# Editing a minibinder against a PspA-associated domain-containing protein

Our target was a PspA-associated domain-containing protein from Bacillota.

Target sequence: MIIRVLTEGQYRLDGNALAELDAMDDSLLDAVGAGDEQQFAERLRQVVELVQTRGKRIPDDELVESDLVIPAPDTTLEEARELFAGYPRNLR

Starting minibinder: SRRAVRELVRAYNEVLEEAKRTGDRRLFVRLYEMINKSEVTKENPALYVVLEKAVVQAAKAAQ

The predicted pose of the binder on its target:
Amino acid sequence: MIIRVLTEGQYRLDGNALAELDAMDDSLLDAVGAGDEQQFAERLRQVVELVQTRGKRIPDDELVESDLVIPAPDTTLEEARELFAGYPRNLR
Amino acid sequence: SRRAVRELVRAYNEVLEEAKRTGDRRLFVRLYEMINKSEVTKENPALYVVLEKAVVQAAKAAQ
């Protein structure tokens, strides 16, 4: 699975790491729904850390389409709420 | 901002037209870098997804 972390890079993620990411994606959406700014920031940080440490970075000159696009690590809850009106539809 | 979005899309499309006309892979890579480093796409992930798909598909068609 090919994952873009905005401003950070593009990564290939497979196996157990991908299953962990899928569970975290639900937790991230829950944080947005709850309106908990601190919970959102922590969950987003955890998602980005998982992708960057467990993924294999794709070179910046390799042109491949992303299967999933994750917001930049410094994205605020307010920014994410505007994005989630389109985010699940655009990525799924 | 509306102006920043229009300026990015205009600059992007100008380079994309040249990339399609020439088939020059370096122009496709330049397009990819343009959207990966833009504050506009950082603030508009949906726009990023559209532009990424366009450059990747155009690069494949030029092969």

Every structure and binding effect here was computed, and none was measured.

## 1. V49E, V56L, Q57H

We began in the binder's fourth helix with V49E, V56L and Q57H. V49 rested on target V69, V56 lay against target L63, V64 and E65, and Q57 grazed that same E65.

This mutant was predicted to bind far more weakly than the starting design, which remained the template, our best design so far. No reliable bound arrangement emerged. A charge facing hydrophobic V69 may have been costly, but the three edits could not be separated.

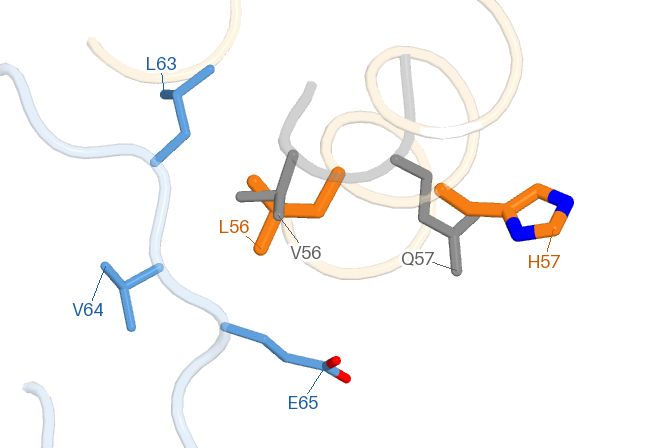
Binder edits V56L and Q57H near target L63, V64 and E65, with old side chains gray, new ones orange and target residues blue. These views use one predicted model apiece and draw its polar contacts as dashes; the text follows the consensus of the predictions, so the two can differ.

## 2. P45F, K53N

Next came P45F and K53N in the same helix. P45 nestled against target L6 and L83, while K53 leaned on target E65.

Together they were expected to lower affinity sharply, and we kept the template. The mutant could not be placed with confidence, leaving it unclear whether the larger ring or the shorter amide mattered more.

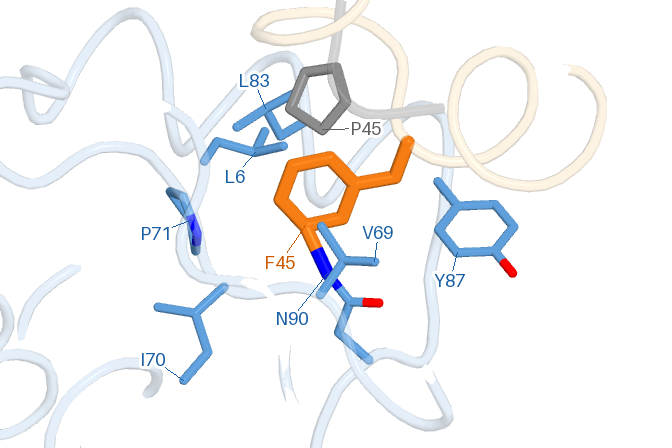
Binder edit P45F among target residues including L6, V69, L83 and Y87.

## 3. R6E, R25E, E43A

This mutant combined R6E, R25E and E43A. R6, in helix 1, had no stable target contact. R25, in helix 2, hydrogen-bonded to the backbone of target D61, and E43, in helix 3, brushed target L83.

Predicted binding went up, and all three edits entered the template. Neither new glutamate held a target contact, and A43 still only brushed L83. So we had lost a hydrogen bond and come out ahead. Perhaps the edits suited the binder's own helices, but the contacts did not explain the gain.

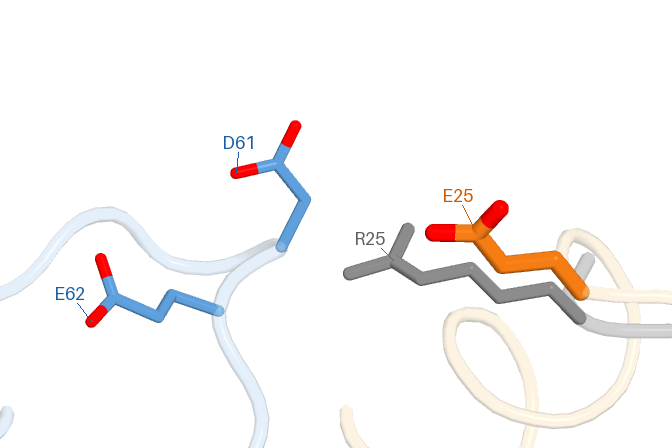
Binder edit R25E near target D61 and E62.

## 4. A43K

Here we had a single edit, A43K, at the alanine that lightly touched target L83.

The mutant was computed to bind more weakly than the template and was set aside. Yet K43 formed salt bridges with target D74 and E79 and a hydrogen bond to the D74 backbone. Binder K42 also gained a backbone hydrogen bond with target A72, and binder P45 reached target P71. Charged groups must shed water to pair up, and that cost may have outweighed the new contacts.

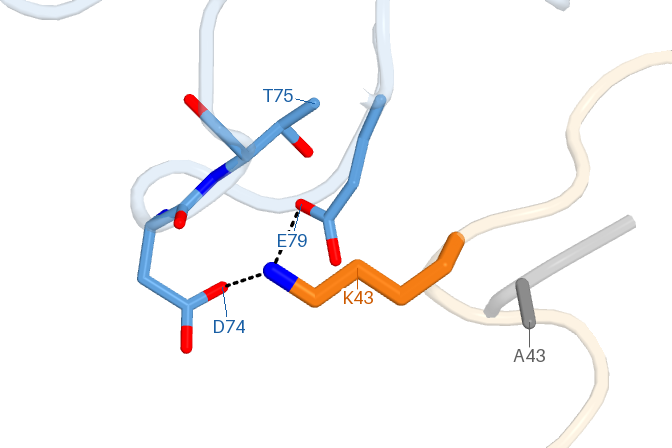
Binder edit A43K beside target D74, T75 and E79.

## 5. F28I, Y32D, V56E

Then came F28I, Y32D and V56E. In helix 2, F28 skimmed target L63, while Y32 lay against it and hydrogen-bonded to target R4, Q10 and the V64 backbone. V56 covered target L63 through E65.

These edits were expected to cut affinity greatly, so the template stood. The complex was too uncertain to read. Plausibly, trading a ring and a hydrophobic side chain for carboxylates suited neither target L63 nor its acidic neighbors.

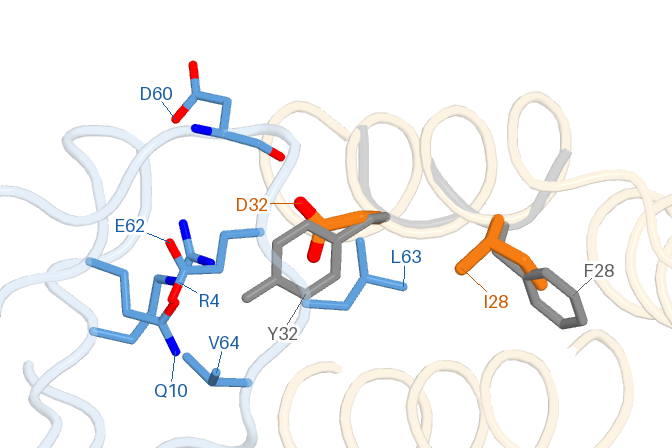
Binder edits Y32D and F28I, laid onto the template's pose, near target R4, Q10, L63 and V64.

## 6. E52H

E52H changed a busy residue in helix 4. The glutamate formed a salt bridge with target R4, sat against target E65 and S66, and hydrogen-bonded to both the side chain and backbone of S66.

Modelled binding fell far below the template's, and we kept E52. No trustworthy placement remained, but this time one edit was responsible. Histidine, mostly neutral and differently shaped, probably could not replace a carboxylate serving both arginine and serine.

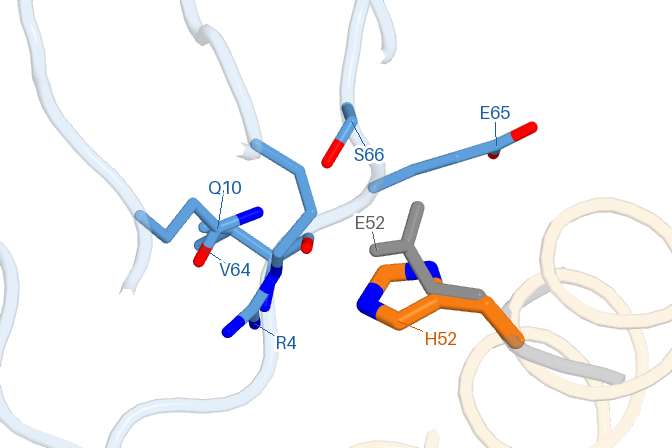
Binder edit E52H, superimposed on the template's pose, near target R4, E65 and S66.

## 7. V29I, N44D

The next pair was V29I and N44D. V29, in helix 2, made glancing contact with target D61 and L63, and N44, in a loop, hydrogen-bonded to target Y87.

This mutant was predicted to bind more strongly and became the template. I29 touched the same residues just as lightly, and D44 had no lasting target partner. Isoleucine may have favored the helix, or aspartate may have capped the start of helix 4, though neither edit was tested alone.

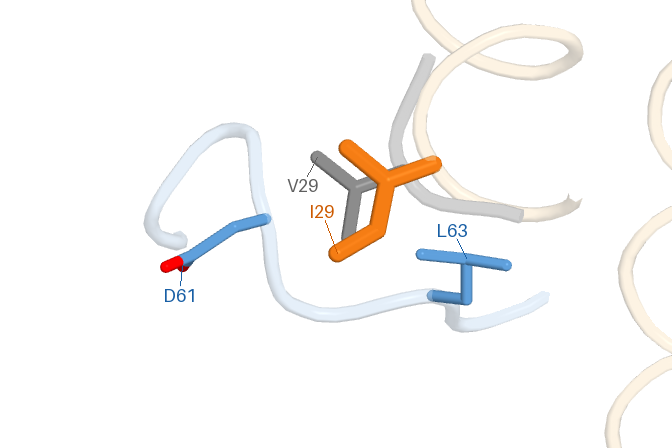
Binder edit V29I beside target D61 and L63.

## 8. A11E, V49A

A11E altered a helix 1 residue with no regular target contact, and V49A shortened the valine resting on target V69.

The pair was expected to reduce affinity substantially and was dropped. E11 stayed off the interface, and A49 hardly reached V69. Binder P45 picked up target V69 and P71, while binder Y32 lost its bond to the target V64 backbone. Poorer hydrophobic packing at position 49 was a reasonable suspect, although A11E could have contributed.

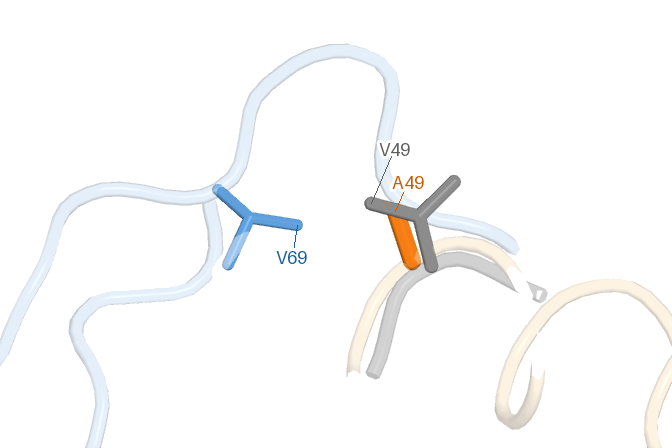
Binder edit V49A opposite target V69.

## 9. A46L, K53V

Within helix 4 we then had A46L and K53V. A46 just reached target Y87, and K53 lay along target E65.

Computed binding dropped steeply against the template, which we retained. There was no dependable structure to inspect. Leucine might have crowded Y87, or valine might have lacked the reach and charge that suited E65.

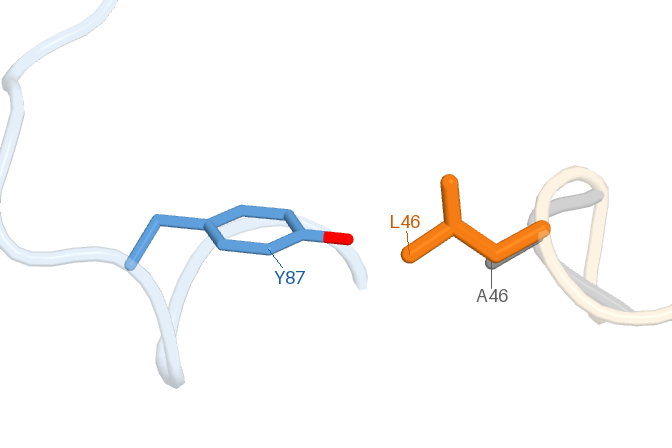
Binder edit A46L, laid onto the template's pose, beside target Y87.

## 10. K42N, D44F, A59G

This mutant carried K42N, D44F and A59G. K42, in helix 3, rested on target T7 and A72 and formed a salt bridge with target D74. D44 had no steady partner, and A59, in helix 4, grazed target L63.

It was predicted to bind much more weakly than the template and went no further. Its position on the target was unresolved. Losing the salt bridge, disturbing the loop or loosening a helix with glycine could each have played a part.

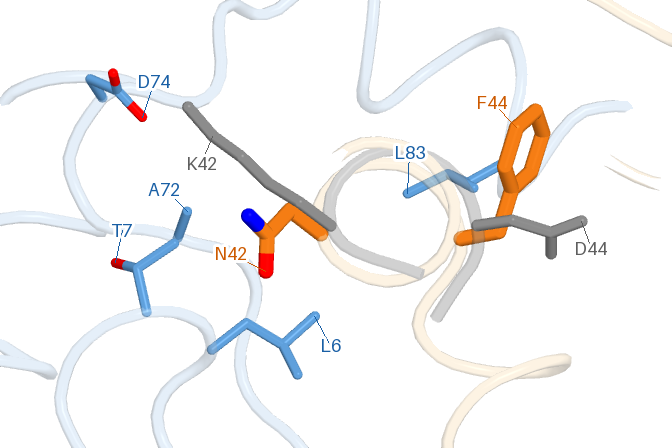
Binder edits K42N and D44F near target T7, A72, D74 and L83.

## 11. A43K, V50K

A43K returned, now with V50K. A43 skimmed target L83, while V50, in helix 4, made no consistent target contact.

These edits were expected to lower affinity, and the template stayed. K43 again paired with target D74 and E79, K50 found no partner, and binder P45 gained contact with target V69. The result echoed mutant 4, suggesting that these salt bridges did not repay their cost.

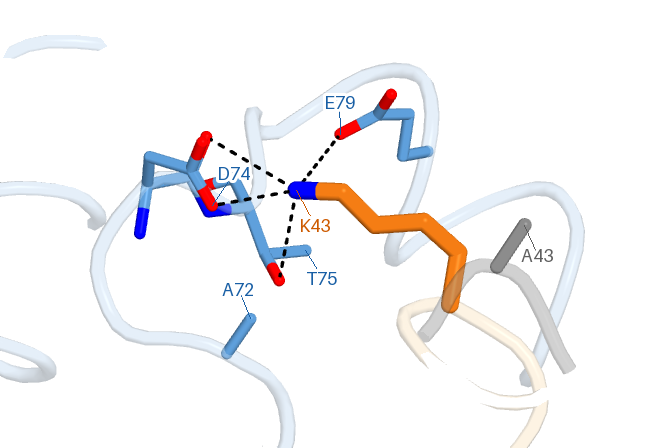
Binder edit A43K near target A72, D74, T75 and E79.

## 12. I29R, V49N, V56N

I29R, V49N and V56N each made a hydrophobic residue polar. I29 had brushed target D61 and L63, V49 had met target V69, and V56 had covered target L63 through E65.

Predicted binding was far down from the template's, so none was kept. No convincing complex formed. As in mutants 1 and 8, V49 had been replaced, and lost hydrophobic packing was a plausible cause that we could not isolate.

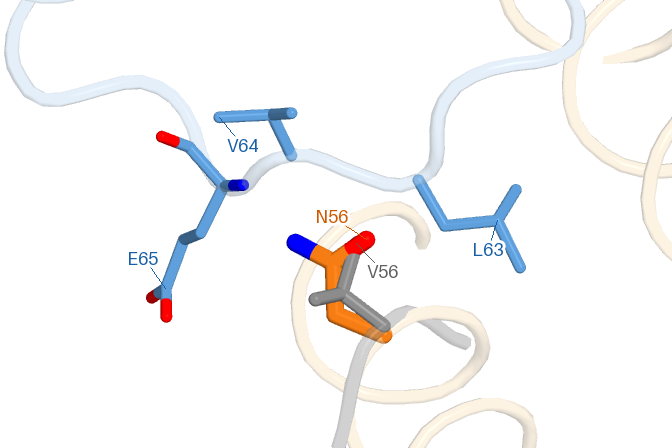
Binder edit V56N against target L63, V64 and E65.

## 13. D44E, E52Y, K53R

Next were D44E, E52Y and K53R. D44 held no target contact, E52 engaged target R4, E65 and S66, and K53 leaned on target E65.

This mutant was computed to bind far more weakly than the template and was discarded. Its contacts could not be assigned reliably. Given mutant 6, removal of the E52 carboxylate seemed the likeliest cause, though the two conservative edits were not cleared.

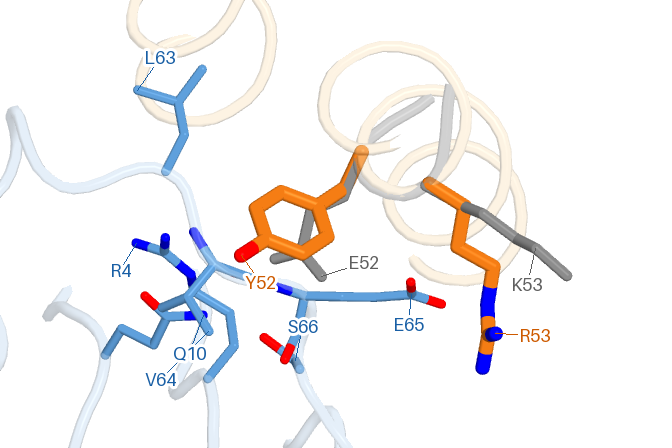
Binder edits E52Y and K53R, superimposed on the template's pose, near target R4, E65 and S66.

## 14. K53W

K53W, on its own, replaced the lysine lying against target E65.

The edit was expected to lower affinity severely, and we kept the lysine. W53 still rested on E65, while binder N36 lost a hydrogen bond to target R4. A slim, flexible, positive side chain may have suited this acidic spot better than a bulky ring, but the contacts hardly explained so large a drop.

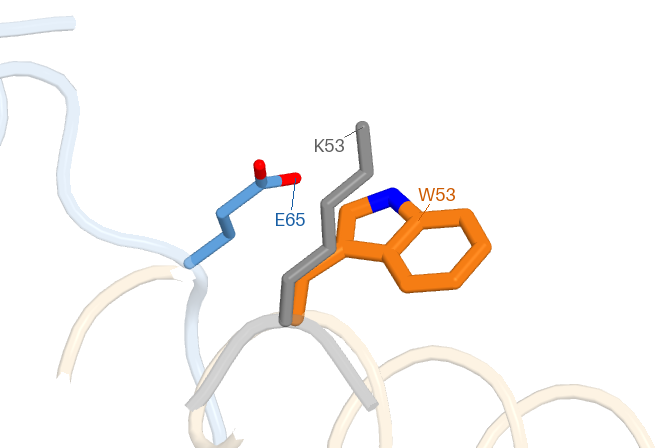
Binder edit K53W beside target E65.

## 15. L31A

L31A trimmed a helix 2 leucine that had no persistent contact with the target.

Modelled binding rose, and this mutant became the template. A31 made no target contact either. Binder I29 now settled against target D61, while hydrogen bonds from binder Y32 to the target V64 backbone and from binder N36 to target R4 disappeared. The smaller side chain may have helped indirectly, by letting helix 2 sit differently.

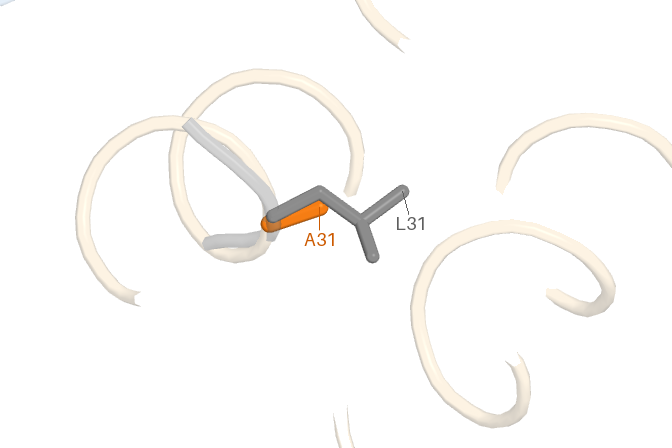
Binder edit L31A, with no target residue close enough to be drawn.

## 16. Y32R, A43R, A61E

We then had Y32R, A43R and A61E. Y32 hydrogen-bonded to target R4 and Q10 and lay on target L63. In this template, neither A43 nor A61 touched the target consistently.

The mutant was predicted to bind far more weakly, leaving the template unchanged. R32 kept contact with L63 and bonded to the backbones of target D60 and E62, but it sat close to the positive target R4. R43 formed salt bridges with target D74 and E79. Despite further contacts gained elsewhere, repulsion from R4 and loss of the tyrosine's bonds may have dominated. A positive residue at 43 was also suspect after mutant 4.

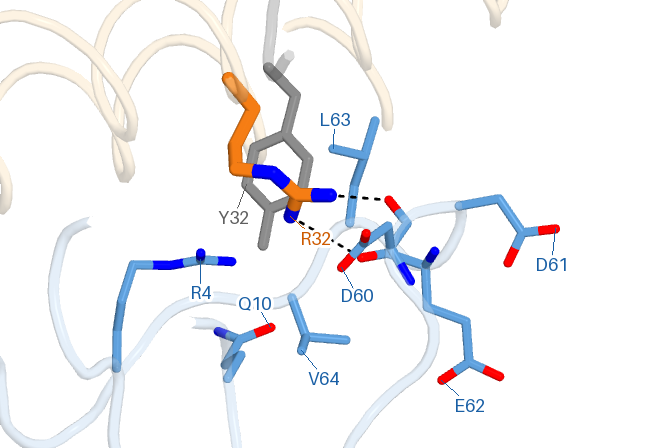
Binder edit Y32R near target R4, Q10, D60, E62 and L63.

## 17. K42H, P45F

K42H arrived together with P45F. K42 had engaged target T7, A72 and D74, and P45 had sat against target L6 and L83.

The pair was expected to weaken affinity and was not carried forward. H42 touched target L6 and T7 but lacked the D74 salt bridge. F45 spread across target L6, V69, I70, P71, L83 and Y87, while binder V49 lost V69. The ring may have displaced useful packing, or the missing salt bridge may have mattered more.

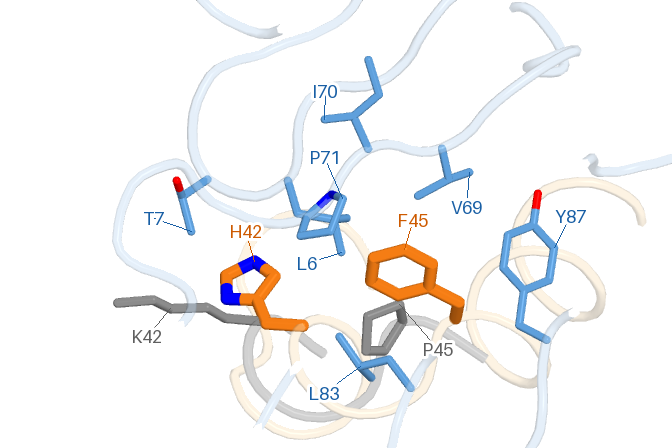
Binder edits P45F and K42H near target L6, T7, V69, L83 and Y87.

## 18. V56Y

V56Y put an aromatic ring where valine had met target L63, V64 and E65.

Computed binding went down, and the template was retained. Y56 touched the same residues and binder V55 gained target L63, but binder E52 lost its salt bridge with target R4, and binder K53 left target E65. The added bulk probably nudged helix 4 away from those partners.

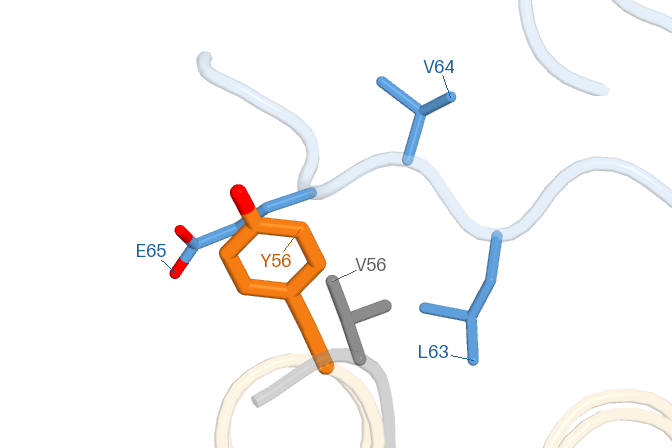
Binder edit V56Y against target L63, V64 and E65.

## What the predictions favored

The best design was mutant 15, carrying R6E, R25E, V29I, L31A, E43A and N44D. It was predicted to bind far better than the starting design, with a confidently modelled interface.

Final sequence: SRRAVEELVRAYNEVLEEAKRTGDERLFIRAYEMINKSEVTKADPALYVVLEKAVVQAAKAAQ

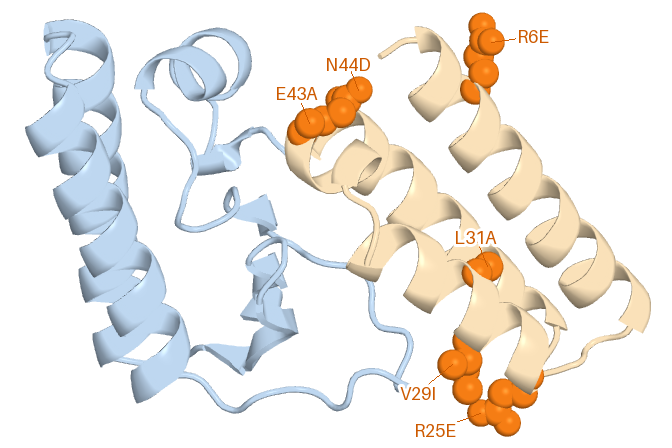
The whole final complex, with the target pale blue, the binder pale orange and side chains that differ from the start as orange spheres.

So what did this target want? The predictions favored keeping the central contacts, with every gain coming from edits at the rim or off the interface. On the polar side, that meant glutamate at binder position 52 for target R4 and S66, and tyrosine at 32 for target R4, Q10 and L63. Binder Y48, never edited, also hydrogen-bonded to target R4 and lay against target L6 and V69.

Around these, the favored design had compact hydrophobic residues: P45 on target L6 and L83, V49 on target V69, and V56 on target L63 through E65, with I29 resting on target D61. Lysines at binder positions 42 and 53 met target D74 and E65, respectively. Single edits supported E52, K53 and V56 directly, whereas the case for Y32, K42, P45 and V49 rested on combined edits.

The predictions argued against removing the carboxylate at 52 or putting large rings at 53 and 56. More tentatively, they disfavored phenylalanine at 45, smaller or polar residues at 49, and positive charge beside target R4. They also disfavored a positive residue at binder position 43, where new salt bridges came with weaker predicted binding every time.